Changing a minibinder against a ComF family protein

The surface this binder covers, on a ComF family protein from Loigolactobacillus, is built from helices, a short piece of strand and the adjoining loops. The binder is a helical chain of 63 residues. None of these binders has been made or tested, and every structure and binding effect is a prediction.

Target sequence: MQTRQGLCQDCLTWQKKYPQLLHNRALFTYNDAMQEFFKQYKTSGDYQLSNCFTSVLGQFLKKMPADDYVPIPTDTKSYQRRGFNPVCGIFGKVVPLYECLNKRELPVKQAHKNRSERLATAQPFQANMDKCRPLAGKQIILLDDVYTTGRTLFHARDCLLRAVPSLKITTVTLAR

Starting binder sequence: MDRILKILFLAFPSAREDFNLKELKKIFLKALDSYRKYSGNSKEYEKYKKKFEIFIEKKAKKQ

Here is the predicted structure of the unmutated complex.
Amino acid sequence: MQTRQGLCQDCLTWQKKYPQLLHNRALFTYNDAMQEFFKQYKTSGDYQLSNCFTSVLGQFLKKMPADDYVPIPTDTKSYQRRGFNPVCGIFGKVVPLYECLNKRELPVKQAHKNRSERLATAQPFQANMDKCRPLAGKQIILLDDVYTTGRTLFHARDCLLRAVPSLKITTVTLAR
Amino acid sequence: MDRILKILFLAFPSAREDFNLKELKKIFLKALDSYRKYSGNSKEYEKYKKKFEIFIEKKAKKQ
Repeated sequence: MQTRQGLCQDCLTWQKKYPQLLHNRALFTYNDAMQEFFKQYKTSGDYQLSNCFTSVLGQFLKKMPADDYVPIPTDTKSYQRRGFNPVCGIFGKVVPLYECLNKRELPVKQAHKNRSERLATAQPFQANMDKCRPLAGKQIILLDDVYTTGRTLFHARDCLLRAVPSLKITTVTLAR
Repeated sequence: MDRILKILFLAFPSAREDFNLKELKKIFLKALDSYRKYSGNSKEYEKYKKKFEIFIEKKAKKQ
């Protein structure tokens, strides 16, 4: 295993279950100020807050070359309640978004597996193969709003790599 | 409105170590200019611009 620069304790625990490191970069620490931002933006659905970080994100992403930028999708229920995808709101005016993932509703029937196995095998994302196939050999940035344990980003990365094994993926979030 | 500027002002001290002070100042002032253009609230813009410049000057003197 190479250098673990910037890895948190939760990232180290999660990486023990999966053999590959996530290369996540985040602009801000997930402190009280950022928690208050996300409470108002995501929970209260204040879309005007989506523009708070547009300039900062532009300068940050300018230093990270990528062929395409893939946002983490929101589920249908959250979209209907809130009226927007939070990741697309934050990043959509910063870089062109390549939406090639959908978030599916997984079946509940897994009674024969223990909880650890169910969590490890529950893939919430589906790849759109027609949109994923042109990504062969490219370098992309996978975008999410906050990195906590890395589970969301790892599952999305796994989904993309199963669809396009030659893909090179890094991840960027607003906070961690 | 005051809320958006407060969020911006409080978030930059938590910026991860990828930023130096010169870059942080440039990025923050651009974010304030974008907020002013979007909101049209020039009085609050000047208030937070002054607060940020003082904060950066104090931080630079301690380094």

Each mutant is made from the working design, the best so far, and compared with it. At the outset that is the starting binder, which cannot be placed on the target with confidence.

1. Would we regret putting alanine in place of the binder's Glu17? Not really; predicted binding is about the same. The change removes a negative charge from the first helix, but neither version has a reliable position on the target, so there are no contacts to compare. The working design stands.

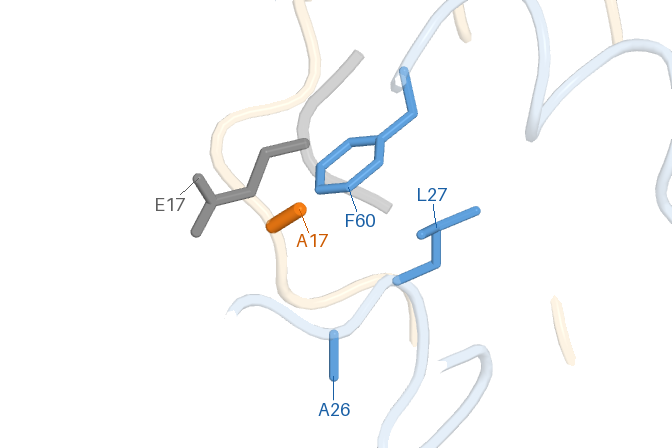
Alanine in place of Glu17 near target Ala26, Leu27 and Phe60, with the old side chain gray, the new one orange and target residues blue, as in all the close-ups. Throughout, dashed lines are the polar contacts of just the one model drawn; the description keeps to bonds found in a majority of the models.

2. What does tyrosine in place of the binder's Leu8 do to binding? It leaves predicted binding essentially unaltered. A larger, aromatic side chain in the first helix still leaves the binder's placement uncertain, and we keep leucine.

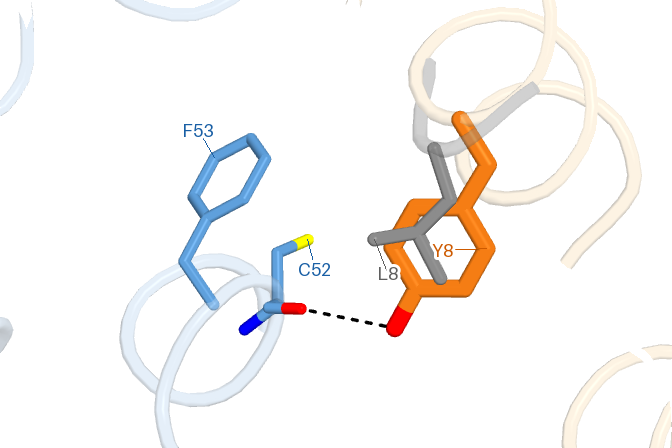
Tyrosine in place of Leu8, with target Cys52 and Phe53.

3. Could threonine in place of the binder's Tyr38 boost affinity? No, it is expected to stay level. The second helix loses a large ring, but with no dependable pose on either side, this says little about what the ring can do. Tyrosine stays.

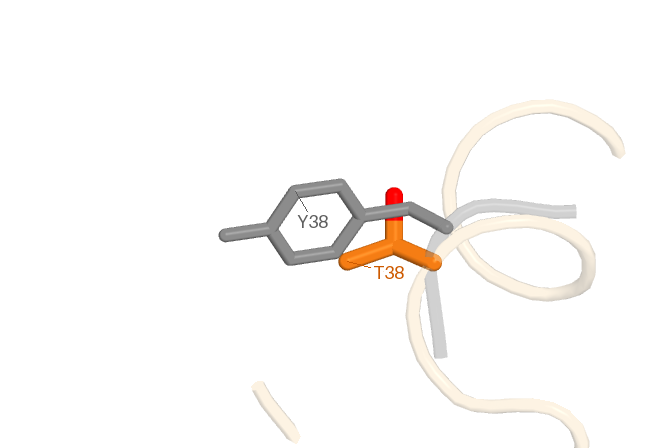
Threonine in place of Tyr38, with no target residue close enough to draw.

4. Is aspartate in place of the binder's Ala15 an upgrade? No, it is a predicted downgrade, and we discard it. Aspartate is costly to bury and suits a helix less well than alanine. Either might matter in this first-helix position, though there are no trustworthy contacts to check.

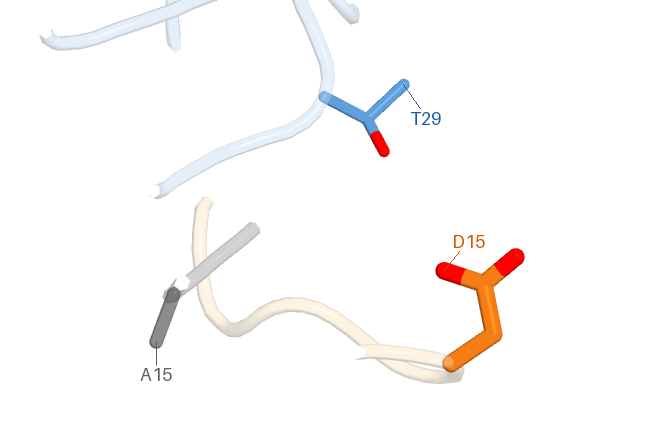
Aspartate in place of Ala15, with target Thr29.

5. Does glutamine in place of the binder's Arg16 make a better binder? No, the two are predicted to be on par. Exchanging a positive charge for a neutral amide in the first helix does not settle the binder on the target, so the working design is unchanged.

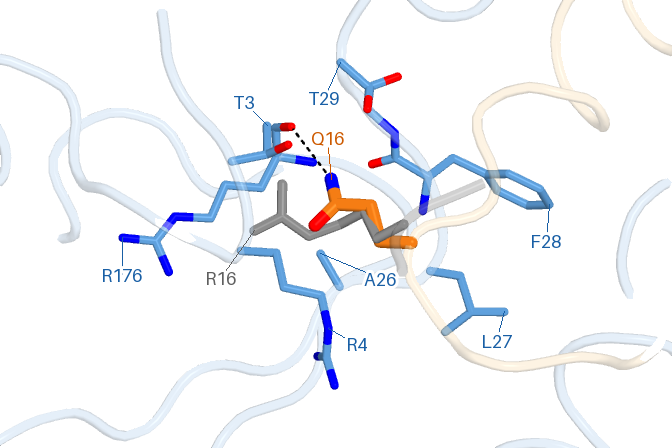
Glutamine in place of Arg16, with target residues including Ala26, Leu27, Phe28 and Thr29.

6. Would leucine in place of the binder's Ser14 be a change to regret? Probably; predicted binding gets worse. A small hydroxyl side chain in the first helix becomes a bulky one that cannot form hydrogen bonds. Both poses are too uncertain to reveal the cause, and serine remains.

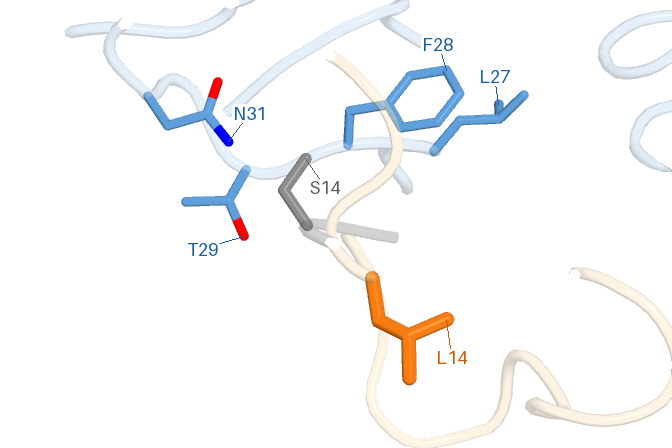
Leucine in place of Ser14, with target Leu27, Phe28, Thr29 and Asn31.

7. What follows from methionine in place of the binder's Ile4, together with lysine in place of its Ser39? Predicted binding is enhanced, and this becomes the working design. The binder now has a credible pose, with Met4 in the first helix resting against target Cys52. Lys39, in the second helix, finds no consistent partner. Flexible, unbranched methionine may fit where isoleucine cannot, but this mutant alone cannot separate the changes.

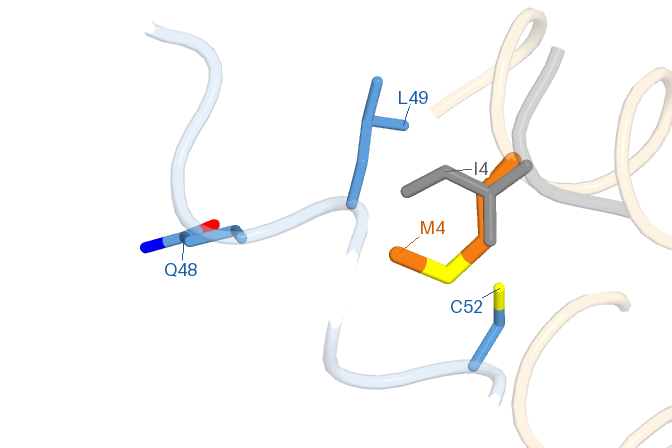
Methionine in place of Ile4, with target Gln48, Leu49 and Cys52.

8. Could lysine in place of the binder's Arg3 and alanine in place of its Ile7 strengthen binding? No, the pair is predicted to weaken it, so we keep neither. In the working design, Arg3 forms a salt bridge with target Asp46, and Ile7 lies against target Phe37 and Leu49. The mutant has no reliable pose. Lysine keeps the charge whereas alanine gives up hydrophobic bulk, making position 7 the likelier, though unproven, cause.

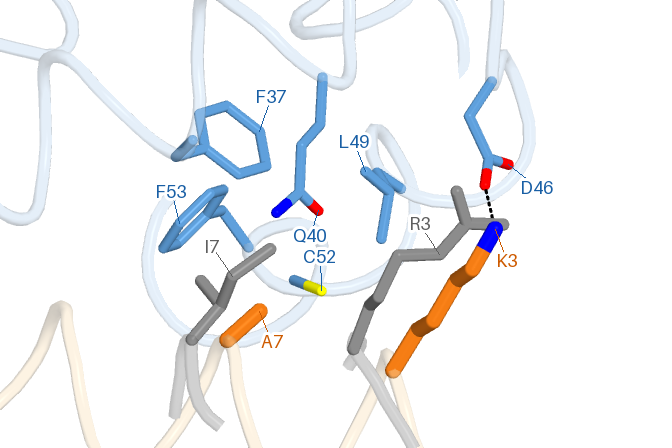
Alanine in place of Ile7 and lysine in place of Arg3, with target residues including Phe37, Asp46 and Leu49.

9. Is alanine in place of the binder's Glu17 an upgrade on the present working design? No, it is a predicted downgrade. Glu17 here makes a salt bridge with target Arg25 and touches target Leu27 and Phe60. Alanine lacks both the charge and the reach, and the pose becomes uncertain. The same change was neutral in mutant 1, presumably because there was no settled interface to lose. Glutamate stays.

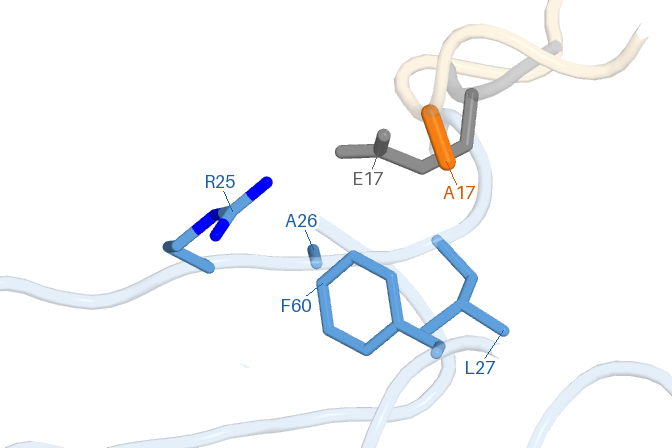
Alanine in place of Glu17, with target Arg25, Ala26, Leu27 and Phe60.

10. Is the binder better with tryptophan in place of its Arg16? Yes, it is predicted to be far better, and it becomes the working design. Arg16 lay along target Ala26 through Thr29, with a backbone hydrogen bond to target Leu27, yet Trp16 has no lasting contact with the target. Instead the pose shifts. Binder Arg3 switches its salt bridge from target Asp46 to Glu36, binder Met4 gains target Phe37, and binder Ile7 trades target Leu49 for Ala33. Binder Ser14 loses a backbone hydrogen bond to target Thr29. Since glutamine made no difference in the starting binder, the ring may favor the new arrangement, but its own contacts do not show how.

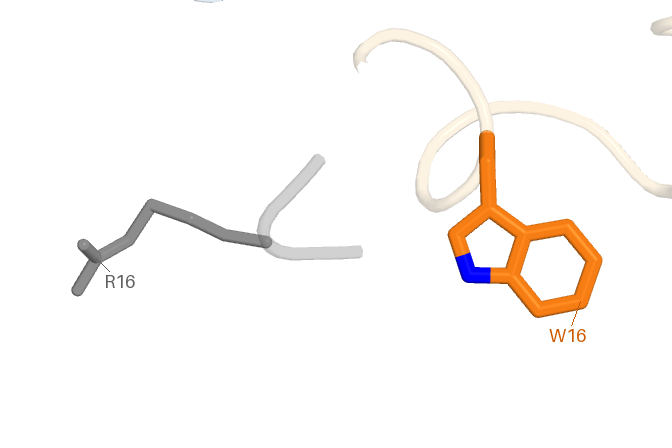
Tryptophan in place of Arg16, with no target residue close enough to draw.

11. Would we regret leucine in place of both Ser14 and Phe19 of the binder? Very probably; predicted binding gets far worse. In the shifted pose, Ser14 touches target Thr29 and hydrogen-bonds to its backbone. Phe19, in the loop between the binder's helices, spreads over target Leu27, Val56, Gln59 and Phe60. Leucine supplies neither the hydroxyl nor the broad ring, and the binder can no longer be placed reliably. Leu14 was unfavorable alone in mutant 6, so we cannot simply blame position 19. Both changes are dropped.

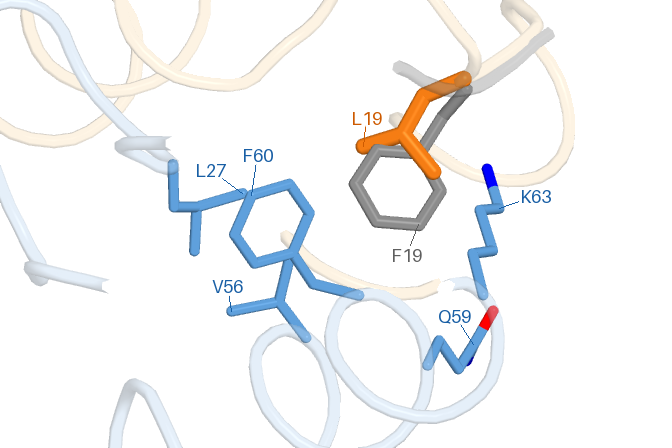
Leucine in place of Phe19, with target Leu27, Val56, Gln59, Phe60 and Lys63.

12. What is the effect of leucine in place of the binder's Ile27? Predicted binding is greatly enhanced, and we carry the change forward. In the second helix, isoleucine touched target Val56 and Gln59; leucine keeps these and adds Ser55. Elsewhere, binder Leu10 gains a backbone hydrogen bond to target Asn31 and binder Ala11 meets target Phe28, while binder Ala15 leaves target Leu27. Leucine is the same size as isoleucine but branches farther from the backbone, which may let both helices sit more snugly.

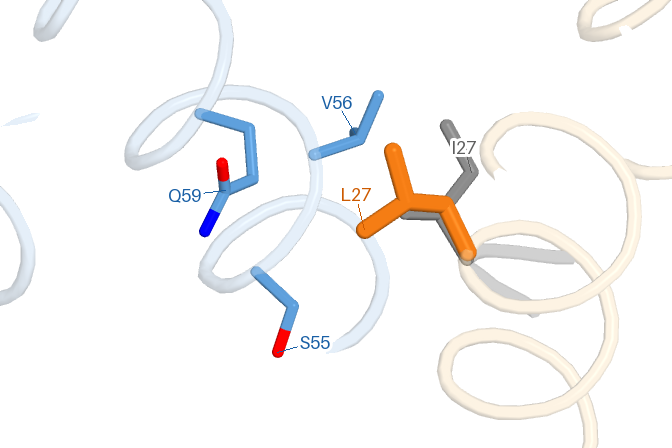
Leucine in place of Ile27, with target Ser55, Val56 and Gln59.

13. Could lysine in place of the binder's Arg3, on its own, boost affinity? No, it is expected to stay level. Lysine preserves the salt bridge with target Glu36 and also brushes Gln40. Either long, positive side chain seems to serve, which supports our suspicion of Ala7 in mutant 8, although the pose was different then. We keep arginine.

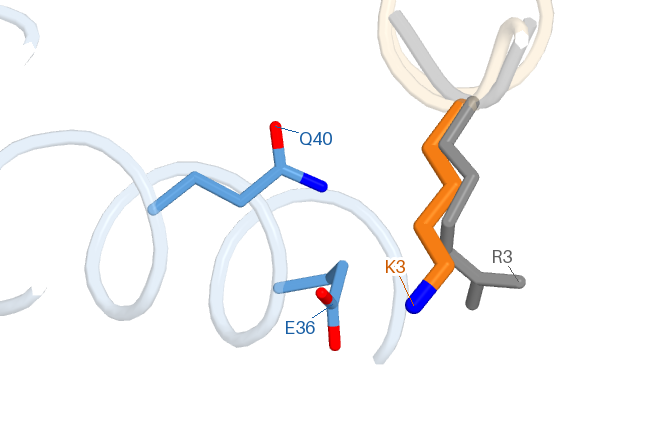
Lysine in place of Arg3, with target Glu36 and Gln40.

14. Is glutamine in place of the binder's Leu27, with phenylalanine in place of its Ala31, an upgrade? No, it is predicted to be a large downgrade, and we keep neither. Gln27 hydrogen-bonds to target Ser55 and the backbone of Val56, but loses Gln59. Phe31, also in the second helix, presses against target Cys52, which alanine only grazed. Meanwhile binder Met4 loses target Cys52 and Phe53 while gaining Gln40, and binder Ile7 loses target Phe37. The ring may crowd out the first helix, or glutamine may suit a partly hydrophobic site poorly; the pair cannot tell us which.

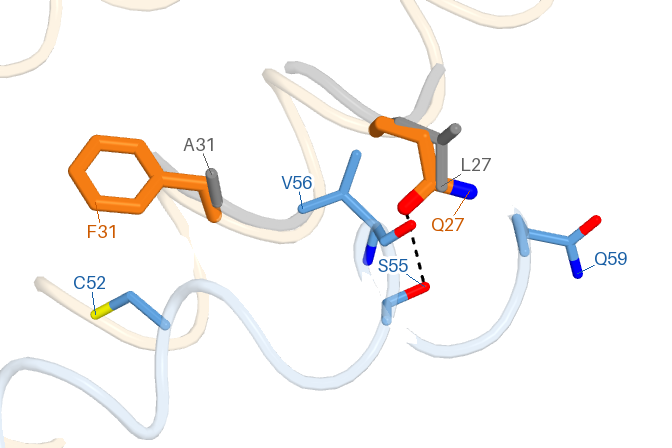
Glutamine in place of Leu27 and phenylalanine in place of Ala31, with target Cys52, Ser55, Val56 and Gln59.

15. Does tryptophan in place of the binder's Leu27 give a better binder? No, it is predicted to be poorer, so leucine stays. Tryptophan touches target Ser55, Val56 and Gln59 just as leucine does, but binder Phe19 loses target Lys63, and binder Ala15 returns to target Leu27. Taken with isoleucine and glutamine, this suggests a site that favors leucine's particular shape, with no reward for extra bulk.

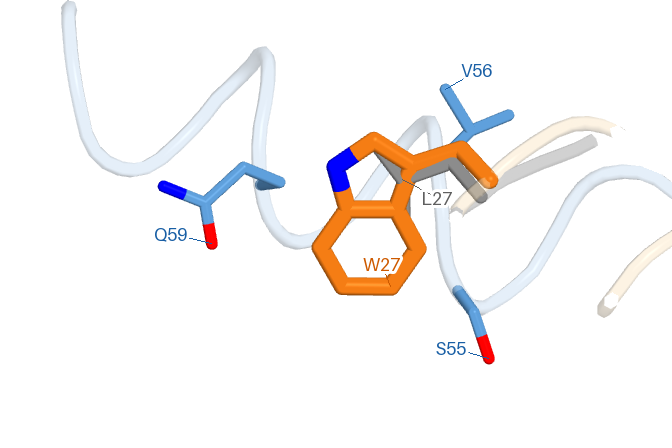
Tryptophan in place of Leu27, with target Ser55, Val56 and Gln59.

16. Is isoleucine in place of the binder's Leu10 something to regret? Not really; predicted binding is about unchanged. This first-helix position still touches target Ala33, though its backbone hydrogen bond to Asn31 disappears. Binder Ala11 loses target Met34, and binder Ala15 gains target Leu27. Branching appears to matter less here than at position 27, and the working design stands.

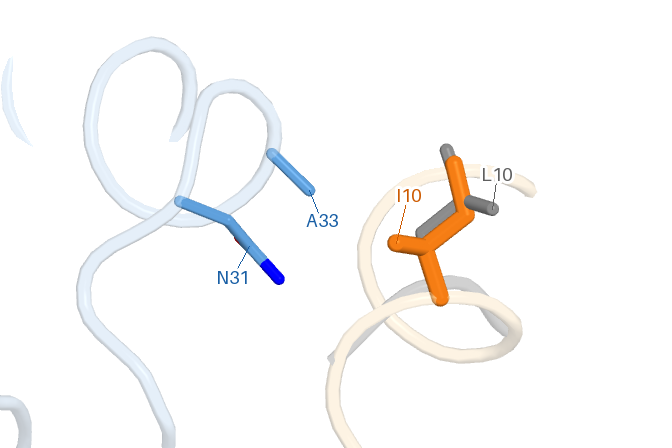
Isoleucine in place of Leu10, with target Asn31 and Ala33.

17. What happens with lysine in place of the binder's Arg3 and isoleucine in place of its Met4? Predicted binding is reduced, and we set the mutant aside. Lys3 keeps the salt bridge with target Glu36. Met4 nestled among target Phe37, Leu49, Cys52 and Phe53, whereas isoleucine reaches only Leu49. In the second helix, binder Tyr35 loses target Leu49, and binder Lys39 loses the salt bridge it has by now formed with target Asp46. Because Lys3 alone was neutral in mutant 13, the shorter reach of isoleucine is the likely cause.

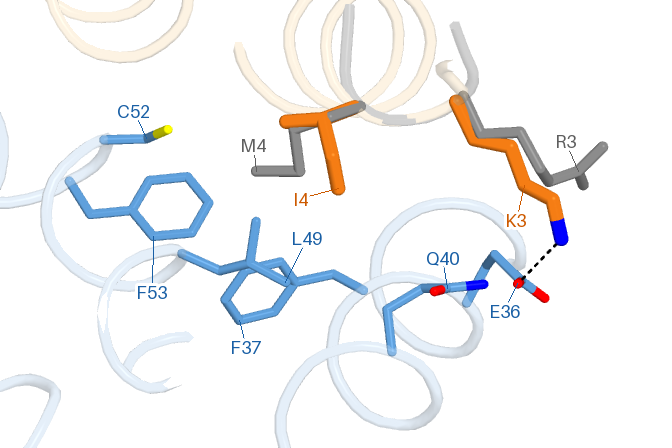
Isoleucine in place of Met4 and lysine in place of Arg3, with target Glu36, Phe37, Gln40, Leu49, Cys52 and Phe53.

18. Could leucine in place of the binder's Ile7 and arginine in place of its Ser14 boost binding? No, they are predicted to reduce it sharply, and both are dropped. Leu7 keeps target Phe37 but exchanges Glu36 for Ala33. Arg14 still touches and hydrogen-bonds to target Thr29, but the serine's bond to that residue's backbone is gone. Binder Met4 loses target Phe53, binder Leu10 its bond to target Asn31, and binder Ala11 target Met34. Arginine, like leucine before it, may be too large for position 14, though the change at position 7 could contribute too.

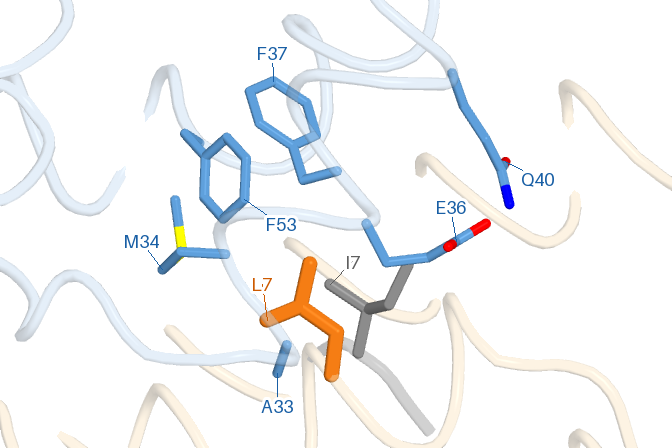
Leucine in place of Ile7, with target residues including Ala33, Glu36 and Phe37.

The best design overall is mutant 12, which carries Met4, Trp16, Leu27 and Lys39. It has a confidently modelled interface and is predicted to bind far better than the starting binder.

Final binder sequence: MDRMLKILFLAFPSAWEDFNLKELKKLFLKALDSYRKYKGNSKEYEKYKKKFEIFIEKKAKKQ

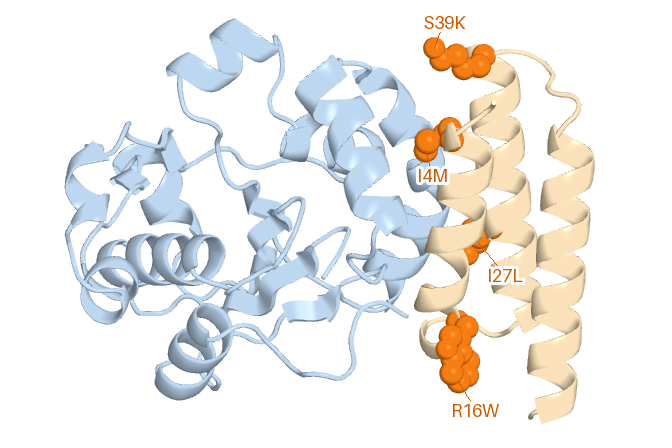
The whole final complex, with the target pale blue, the binder pale orange and the side chains that differ from the start as orange spheres.

So what does this target want from a binder? The predictions favor hydrophobic side chains of the right shape across its helical face. On the binder, that means long, flexible Met4 among target Phe37, Leu49, Cys52 and Phe53, Ile7 against target Phe37, and Leu27 against target Ser55, Val56 and Gln59. Binder Phe19 covers target Leu27, Val56 and Phe60, although it was never changed alone. Binder Leu8 and Phe12 meet target Phe53, with small Ala11 and Ala15 against target Phe28. Tryptophan is favored at binder position 16, apparently through its effect on the pose.

Around this core, the models favor a small hydrogen-bonding residue at binder position 14, beside target Thr29, and arginine or lysine at position 3, facing target Glu36. In the final pose, binder Asp18 pairs with target Arg25, and binder Tyr38 and Lys39 engage target Asp46, though these contacts were not probed individually.

The predictions argue against bulk at binder position 14, aspartate at 15, isoleucine at 4, and isoleucine or tryptophan at 27. With less certainty, because they came in pairs, they also discourage replacing Ile7, shrinking Phe19, or combining a polar residue at 27 with a large ring at 31.